# Fitting a minibinder to a Hyphomicrobiales invasion protein

The starting design is a 92-residue minibinder that lays a strand alongside a strand of its target, an invasion protein from Hyphomicrobiales. Every structure and outcome here comes from computation, not experiment.

Target: MVALAIGETFAQEHATLPGRASSLQESYADWIVSCVQRKNRHCLLMQQQTQQNGQRLLAIEIAAGGDGKTATGTLVLPFGLALDAGVSLQVDEKSSEAPVRFSTCLPAGCVVPLSFDGAALAELRTGAVLKMMAKTANTNEPISLSASLKGFSAAFDRVTALMK

Starting design: SVIRKYHFTLDDLREAIRAIRAGIARENGEEPEDDSPEGRLSDADIDFLLQVARRAARRNPADYTLRGALEYILALAERALNAGEPLDLTIR

Predicted structure:
């Protein structure tokens, strides 16, 4: 029951999505920026691929770090992979990183948490293709999935702008 | 090309309508009923409104006014609110 009315005005501090939208999706070539405004704004960029039968082949979701210079993400891959072998990521024909461990498997697929420092993020922003290399569970044979990076840099710029 | 999709809940429509009405009053040289900071349109809001209006109005884009864009979007938002429905906008 405080009667004091303090007219506090902060330009841009009540940041809403453009046009006061509750949520948005914006496509940038092969990547989609998605934001939802509730108590807090949540923005990410994502790509999903499906097989001809309609089943999901992979899904990637990436969120910008607080400084916009790093990123975290989640990769969802199909069942039937050798989980102990992990997943190696490679941008174009550059050196691949050490395998990343699977976290868990859910009804939608097996989850791999991703983390990108500044150098790794710079590779994603300038690259054309992200390869995800794993092994099959039954035969331990190499298998590779790929995701286009076309539009990644523009989508990442947009996510960082929408989160400011 | 960039495709943009925007969703407005009923509650956000009420807030958007309030801000748009205040903007129209300011364009007419009038005092808006709600002049709170939360009711003011940002530069991003104005850019969004102009983009929607230009693509829907089929007018010469160089001649479109801010007041005209605000009035066009207000009509869309009020129709959705009166129907008790959220609003979905797609900008191509």
């Amino acid at each position: 029951m405080v009667a004091l009315a303090i007219g506090e005005t902060f330009a841009q501090e009540h940041a809403t999505l453009p046009g006061r939208a509750s949520s948005l999706q914006e496509s940038y070539a092969d990547w989609i920026v998605s934001c939802v405004q509730r108590k807090n704004r949540h923005c990410l960029l994502m790509q999903q691929q499906t097989q001809q039968n309609g089943q999901r082949l992979l899904a990637i979701e990436i969120a910008a770090g607080g400084d916009g210079k790093t990123a975290t993400g989640t990769l969802v891959l199909p069942f039937g992979l050798a989980l102990d072998a992990g997943v190696s990521l490679q941008v174009d024909e550059k050196s691949s990183e050490a395998p990343v461990r699977f976290s868990t498997c859910l009804p939608a697929g097996c989850v791999v948490p991703l983390s990108f420092d500044g150098a790794a993020l710079a590779e994603l922003r300038t690259g054309a293709v992200l390869k995800m290399m794993a092994k099959t569970a039954n035969t331990n044979e190499p298998i590779s999935l790929s995701a286009s990076l076309k539009g990644f840099s523009a989508a990442f710029d947009r996510v960082t702008a929408l989160m400011k | 090309s960039v495709i943009r999709k925007y969703h407005f809940t009923l509650d956000d429509l009420r807030e958007a309508i309030r801000a748009i009405r205040a903007g129209i009053a300011r364009e007419n040289g009038e005092e808006p009923e709600d002049d709170s900071p939360e009711g003011r349109l940002s530069d991003a809001d104005i850019d969004f409104l102009l983009q929607v209006a230009r693509r829907a109005a089929r007018r010469n884009p160089a001649d479109y006014t801010l007041r005209g864009a605000l009035e066009y979007i207000l009509a869309l938002a009020e129709r959705a609110l009166n129907a008790g429905e959220p609003l979905d906008l797609t900008i191509r």

Binder residues 3, 5 and 7 form backbone hydrogen bonds with the target stretch from Ser22 to Ser27. Two binder helices and a loop gather around the adjoining target loop, where binder Asp45 makes a salt bridge with target Arg20. Each round mutates the binder and is compared with the current lead, initially this design.

## The strand and first helix

Problem: What does Tyr6Val+Ala16Trp do in round 1?

Solution: The pair is predicted to be harmless but no improvement, so the lead stays. Tyr6 lies against target Pro18, Ala21 and Leu24 and hydrogen-bonds to Glu26, whereas valine keeps only Ala21. On the first helix, Trp16 adds target Gly19 to alanine's contact with Arg20. Loss and gain may cancel.

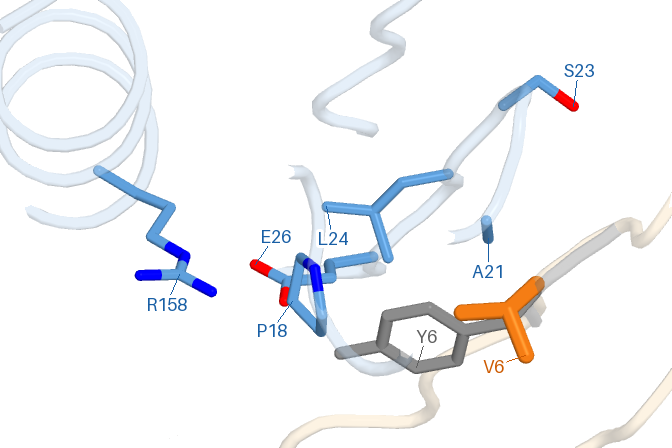
Tyr6Val near target Pro18, Ala21, Leu24 and Glu26, with the old side chain gray, the new one orange and target residues blue. Only one of the repeated predictions is pictured each time, with dashes for its possible hydrogen bonds; the text counts only contacts that most of the models share.

Problem: How does Asp12Asn+Glu15Ser+Ala16Trp fare in round 2?

Solution: Predicted affinity rises, and this becomes the current lead. Asp12 hydrogen-bonds to target Ser22, while asparagine bonds to the backbone of both Arg20 and Ser22. Ser15 turns a faint contact with target Arg20 into a hydrogen bond, and Trp16 covers Gly19 and Arg20, bonding to the Gly19 backbone. Binder Tyr6 loses its bond to Glu26. Unlike aspartate and alanine, asparagine and tryptophan have side chains that donate hydrogen bonds, which plausibly suits a loop's exposed backbone, though the three mutations share the credit.

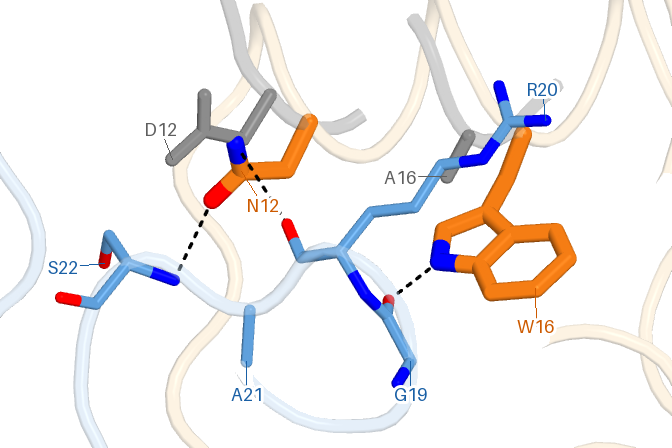
Asp12Asn and Ala16Trp beside target Gly19, Arg20, Ala21 and Ser22.

## Along the paired strands

Problem: Round 3 tries Arg4His+Tyr6Val+Ala77Phe. What happens?

Solution: The calculation strongly disfavors it, and the binder cannot be placed reliably. In the lead, Arg4 forms a salt bridge with target Glu26, Tyr6 covers Pro18, Ala21 and Leu24, and Ala77 in the third helix has no lasting target contact. Shortening two strand side chains may remove too much support.

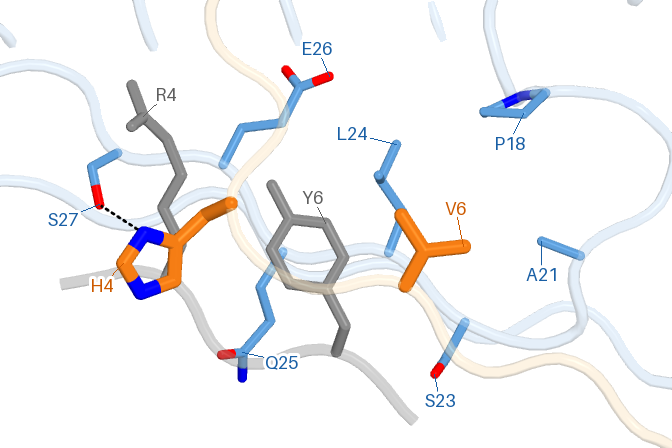
Arg4His and Tyr6Val opposite target Pro18, Ala21, Leu24 and Glu26.

Problem: What about Arg4His+Tyr6Val+Phe48Met in round 4?

Solution: Predicted affinity falls steeply, again without a dependable structure. Besides the strand changes, flexible methionine replaces a second-helix ring that rests on target Gly19. Its own effect cannot be separated.

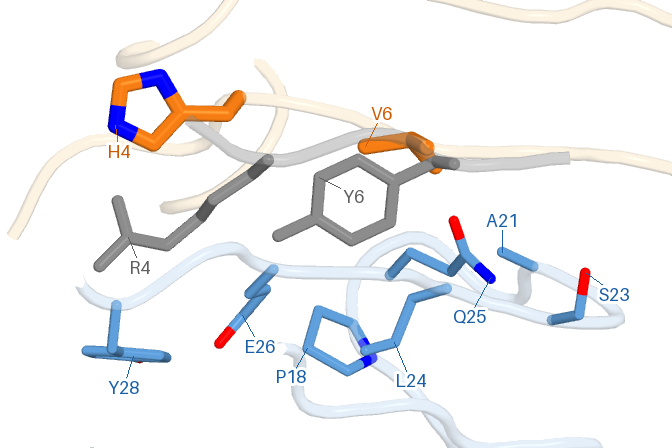
Arg4His and Tyr6Val, overlaid on the earlier design's pose, near target Ala21, Leu24 and Glu26.

Problem: And Arg4His+Tyr6Val+Ile73Gly in round 5?

Solution: This is predicted to be harmful, and the binder's position is uncertain. Ile73 has no regular target contact, though glycine could loosen the third helix. The recurring strand pair is the likelier cause, and since Val6 is tolerated in round 1, suspicion leans toward His4.

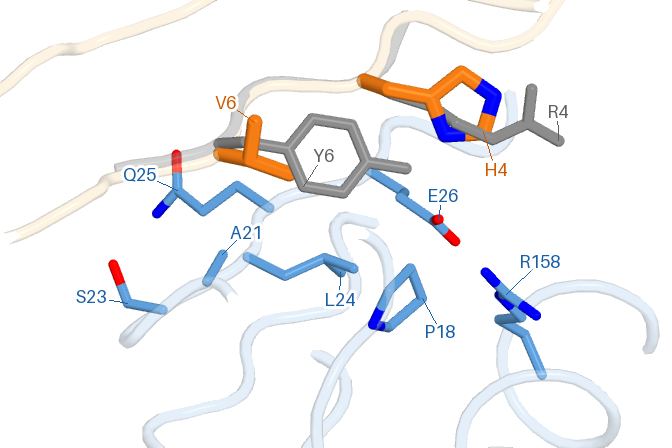
Arg4His and Tyr6Val with target Pro18, Leu24, Glu26 and Arg158.

Problem: How does the strand take Lys5Thr+Tyr6His+Thr9Leu in round 6?

Solution: The trio is predicted to diminish binding sharply, leaving no trustworthy arrangement. Lys5 pairs with target Gln25 through backbone atoms, which threonine also has, and Thr9 only grazes Ser22. Polar histidine may be a poor replacement for Tyr6 against target Pro18, Ala21 and Leu24, but it is not tested alone.

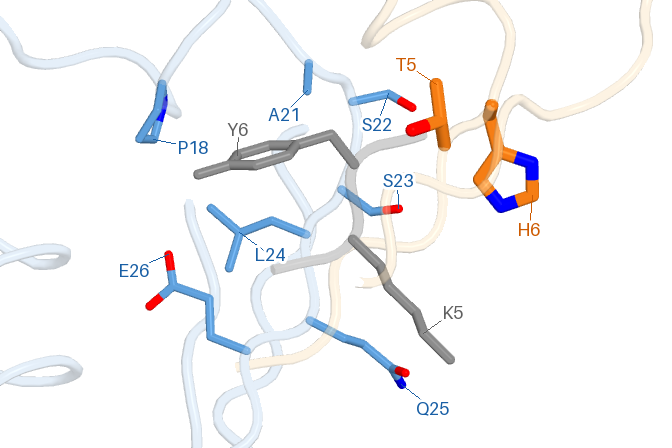
Lys5Thr and Tyr6His, overlaid on the earlier design's pose, near target Pro18, Ala21, Leu24 and Gln25.

Problem: What follows from Arg4Lys+Ala77Phe in round 7?

Solution: The pair is favored by the calculation and becomes the lead. Lys4 still lies against target Glu26, without arginine's salt bridge but also without its close approach to the like-charged target Arg158. Phe77 stays clear of the target, and binder Tyr6 leaves Pro18. Less repulsion might help, as might an indirect effect of Phe77; the contacts do not settle it.

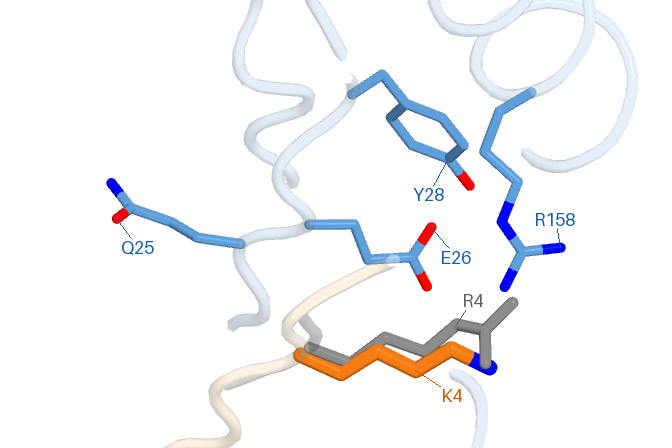
Arg4Lys beside target Glu26 and Arg158.

## Around the target loop

Problem: Does Ser1Gly+Ala19Gly+Leu41Ile make a difference in round 8?

Solution: Predicted affinity holds about level, and the lead is kept. The glycines give up faint contacts with target Ser27 and Arg20, while Ile41 brushes Arg20 as leucine does. A backbone bond to Arg20 shifts from binder Glu38 to Gly39, and Lys4 nears target Arg158. These positions appear peripheral.

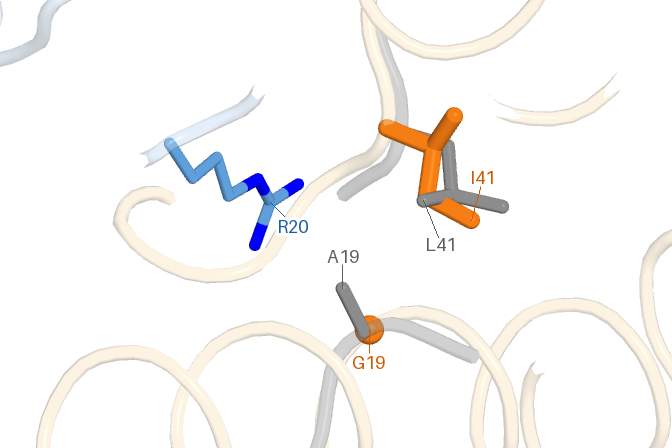
Ala19Gly and Leu41Ile near target Arg20, with the old binder overlaid on the new pose.

Problem: Where does Tyr6Phe+Asn12Gln+Phe48Val take round 9?

Solution: It is predicted to be very harmful, with no reliable placement. Position 6, over target Ala21 and Leu24, loses only a hydroxyl. Glutamine may be too long for Asn12's bond to the target Ser22 backbone, and valine too short for Phe48's contact with Gly19. Any of the three could contribute.

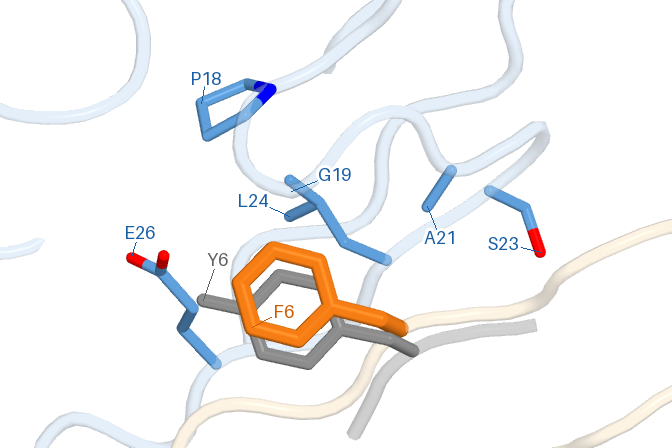
Tyr6Phe, overlaid on the earlier design's pose, near target Ala21 and Leu24.

## The strand's ends and their neighbors

Problem: What is the effect of Val2Lys+Ile3Phe+Arg40Ile in round 10?

Solution: It is predicted to boost binding greatly and takes over as lead. Phe3 keeps isoleucine's backbone pairing with target Ser27 and also spreads across Gln25, Ser27 and Ile32. Lys2 trades valine's contact with target Tyr28 for a light touch on Ser27. Ile40 retains the backbone bond to target Arg20 while removing a positive charge near it. The ring's added surface is a plausible cause, although it is not isolated.

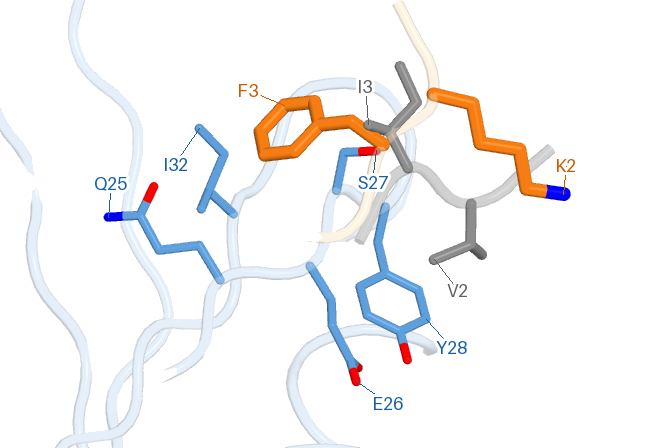
Val2Lys and Ile3Phe with target Gln25, Ser27, Tyr28 and Ile32.

Problem: How does the lead respond to Lys4His+Phe48Met in round 11?

Solution: Predicted affinity drops a long way, and the complex becomes uncertain. The residues facing target Glu26 and Gly19 both change. Every His4 variant so far is disfavored, here even with Tyr6 intact, perhaps because a short, mostly neutral ring suits Glu26 poorly. Met48 may also be responsible.

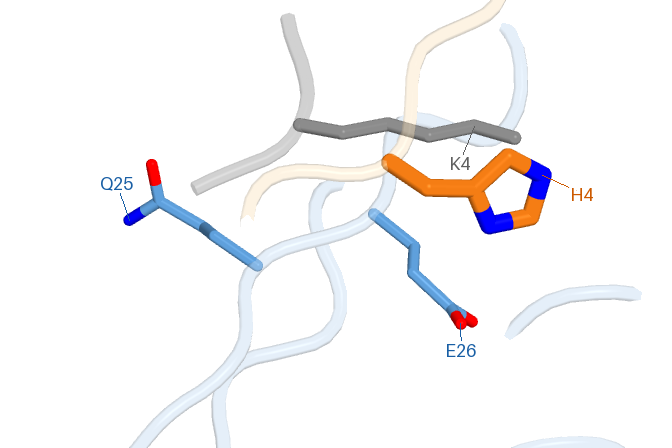
Lys4His near target Gln25 and Glu26.

Problem: Round 12 introduces Phe3Tyr+Ala19Val. With what result?

Solution: The calculation disfavors the pair. Tyr3 keeps target Ser27 but loses Gln25 and Ile32, possibly because its hydroxyl fits poorly there. Val19 presses more closely on target Arg20 than alanine does, while binder Ser15 loses its hydrogen bonds to that arginine. Either site could explain the decline.

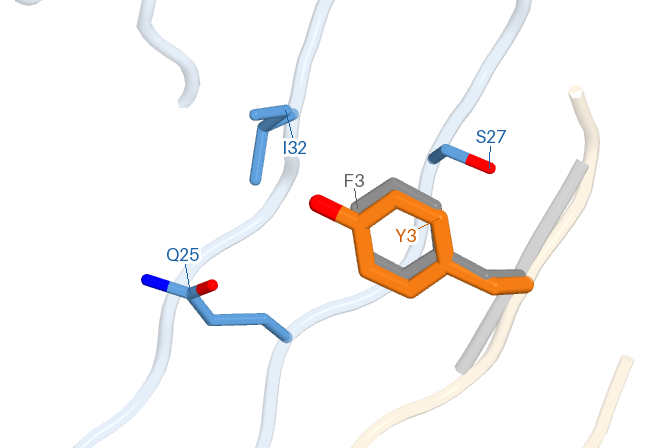
Phe3Tyr near target Gln25, Ser27 and Ile32, with the old binder overlaid on the new pose.

Problem: What does Phe3Thr+Lys5Arg+Trp16Ile bring in round 13?

Solution: These mutations are predicted to diminish binding. Thr3 and Arg5 preserve the backbone pairing, but threonine lacks the ring's coverage of target Gln25, Ser27 and Ile32. Ile16 keeps target Arg20 and loses Gly19, including the hydrogen bond. New contacts from binder Tyr6 and Phe8 apparently cannot compensate for two missing rings.

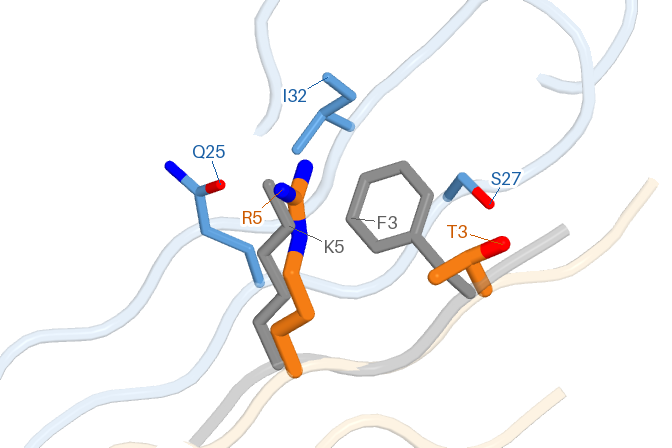
Phe3Thr and Lys5Arg opposite target Gln25, Ser27 and Ile32.

Problem: How does Phe8Val+Thr9Ser+Ala19Glu compare in round 14?

Solution: Predicted affinity falls. Val8 only skims target Arg20 and Ala21, where phenylalanine sits firmly, and Ser9 grazes Ser22 much as threonine does. Glu19 gains a salt bridge with target Arg20, but binder Glu38 loses its bond there, and Asn12 switches from the Ser22 backbone to that of Arg20. The new charge pair seems not to repay the losses.

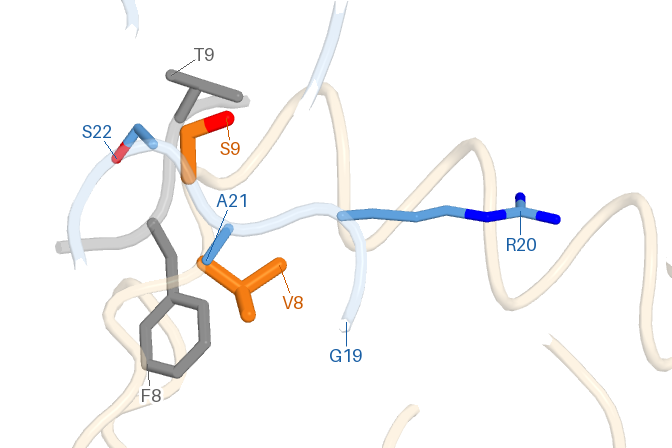
Phe8Val and Thr9Ser beside target Gly19, Arg20, Ala21 and Ser22.

Problem: What comes of Phe3Ser+Trp16Glu+Asp45Glu in round 15?

Solution: The set is heavily disfavored by the calculation, and no credible docking emerges. It removes the rings covering target Ile32 and Gly19 and lengthens the acid that pairs with Arg20. Losing both rings is a likely cause, as in round 13, though Glu45 may add to it.

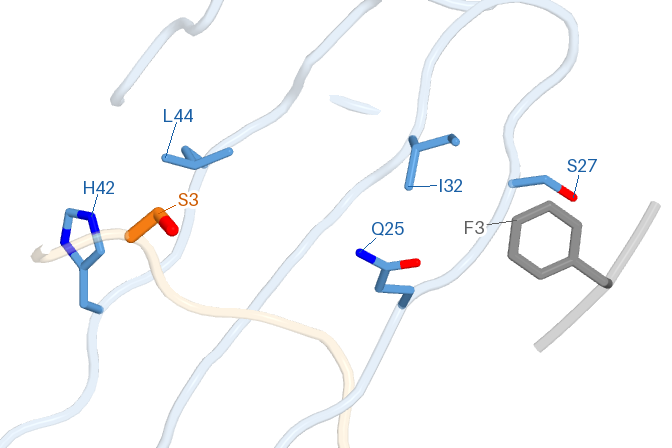
Phe3Ser, overlaid on the earlier design's pose, near target Gln25, Ser27 and Ile32.

## What the target wants

The best design is the round 10 lead, which also carries the mutations of rounds 2 and 7. Its interface is confidently modelled, and its predicted affinity is far above the start's.

Final design: SKFKKYHFTLDNLRSWIRAIRAGIARENGEEPEDDSPEGILSDADIDFLLQVARRAARRNPADYTLRGALEYILALFERALNAGEPLDLTIR

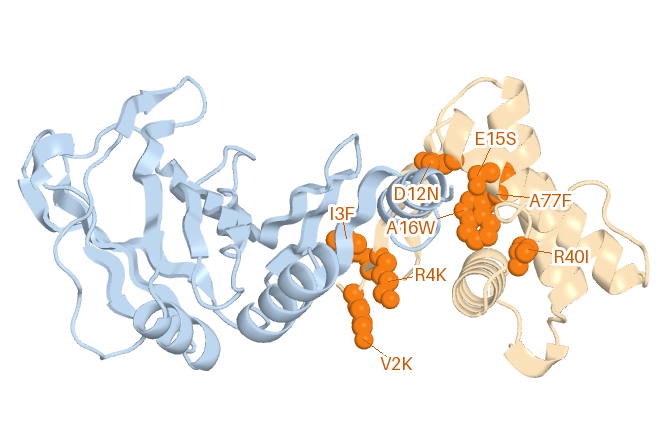
The final complex, with the target pale blue, the binder pale orange and side chains that differ from the start as orange spheres.

The predictions favor a binder strand paired with target Ser22 to Ser27, carrying Phe3 over target Gln25 and Ile32, a long basic side chain such as Lys4 beside Glu26, Tyr6 against Ala21 and Leu24, and Phe8 against Arg20 and Ala21.

At the target loop, they favor hydrogen-bonding side chains and broad rings: binder Asn12 for the Ser22 backbone, Ser15 and acidic Asp45 for Arg20, and Trp16 and Phe48 over Gly19. Binder loop residues 38 and 40 hold Arg20 through their backbone.

They argue against histidine at binder positions 4 and 6, tyrosine at 3, and smaller or polar replacements for the rings at 3, 8, 16 and 48. Because mutations always arrive in groups, each single-position preference remains an inference.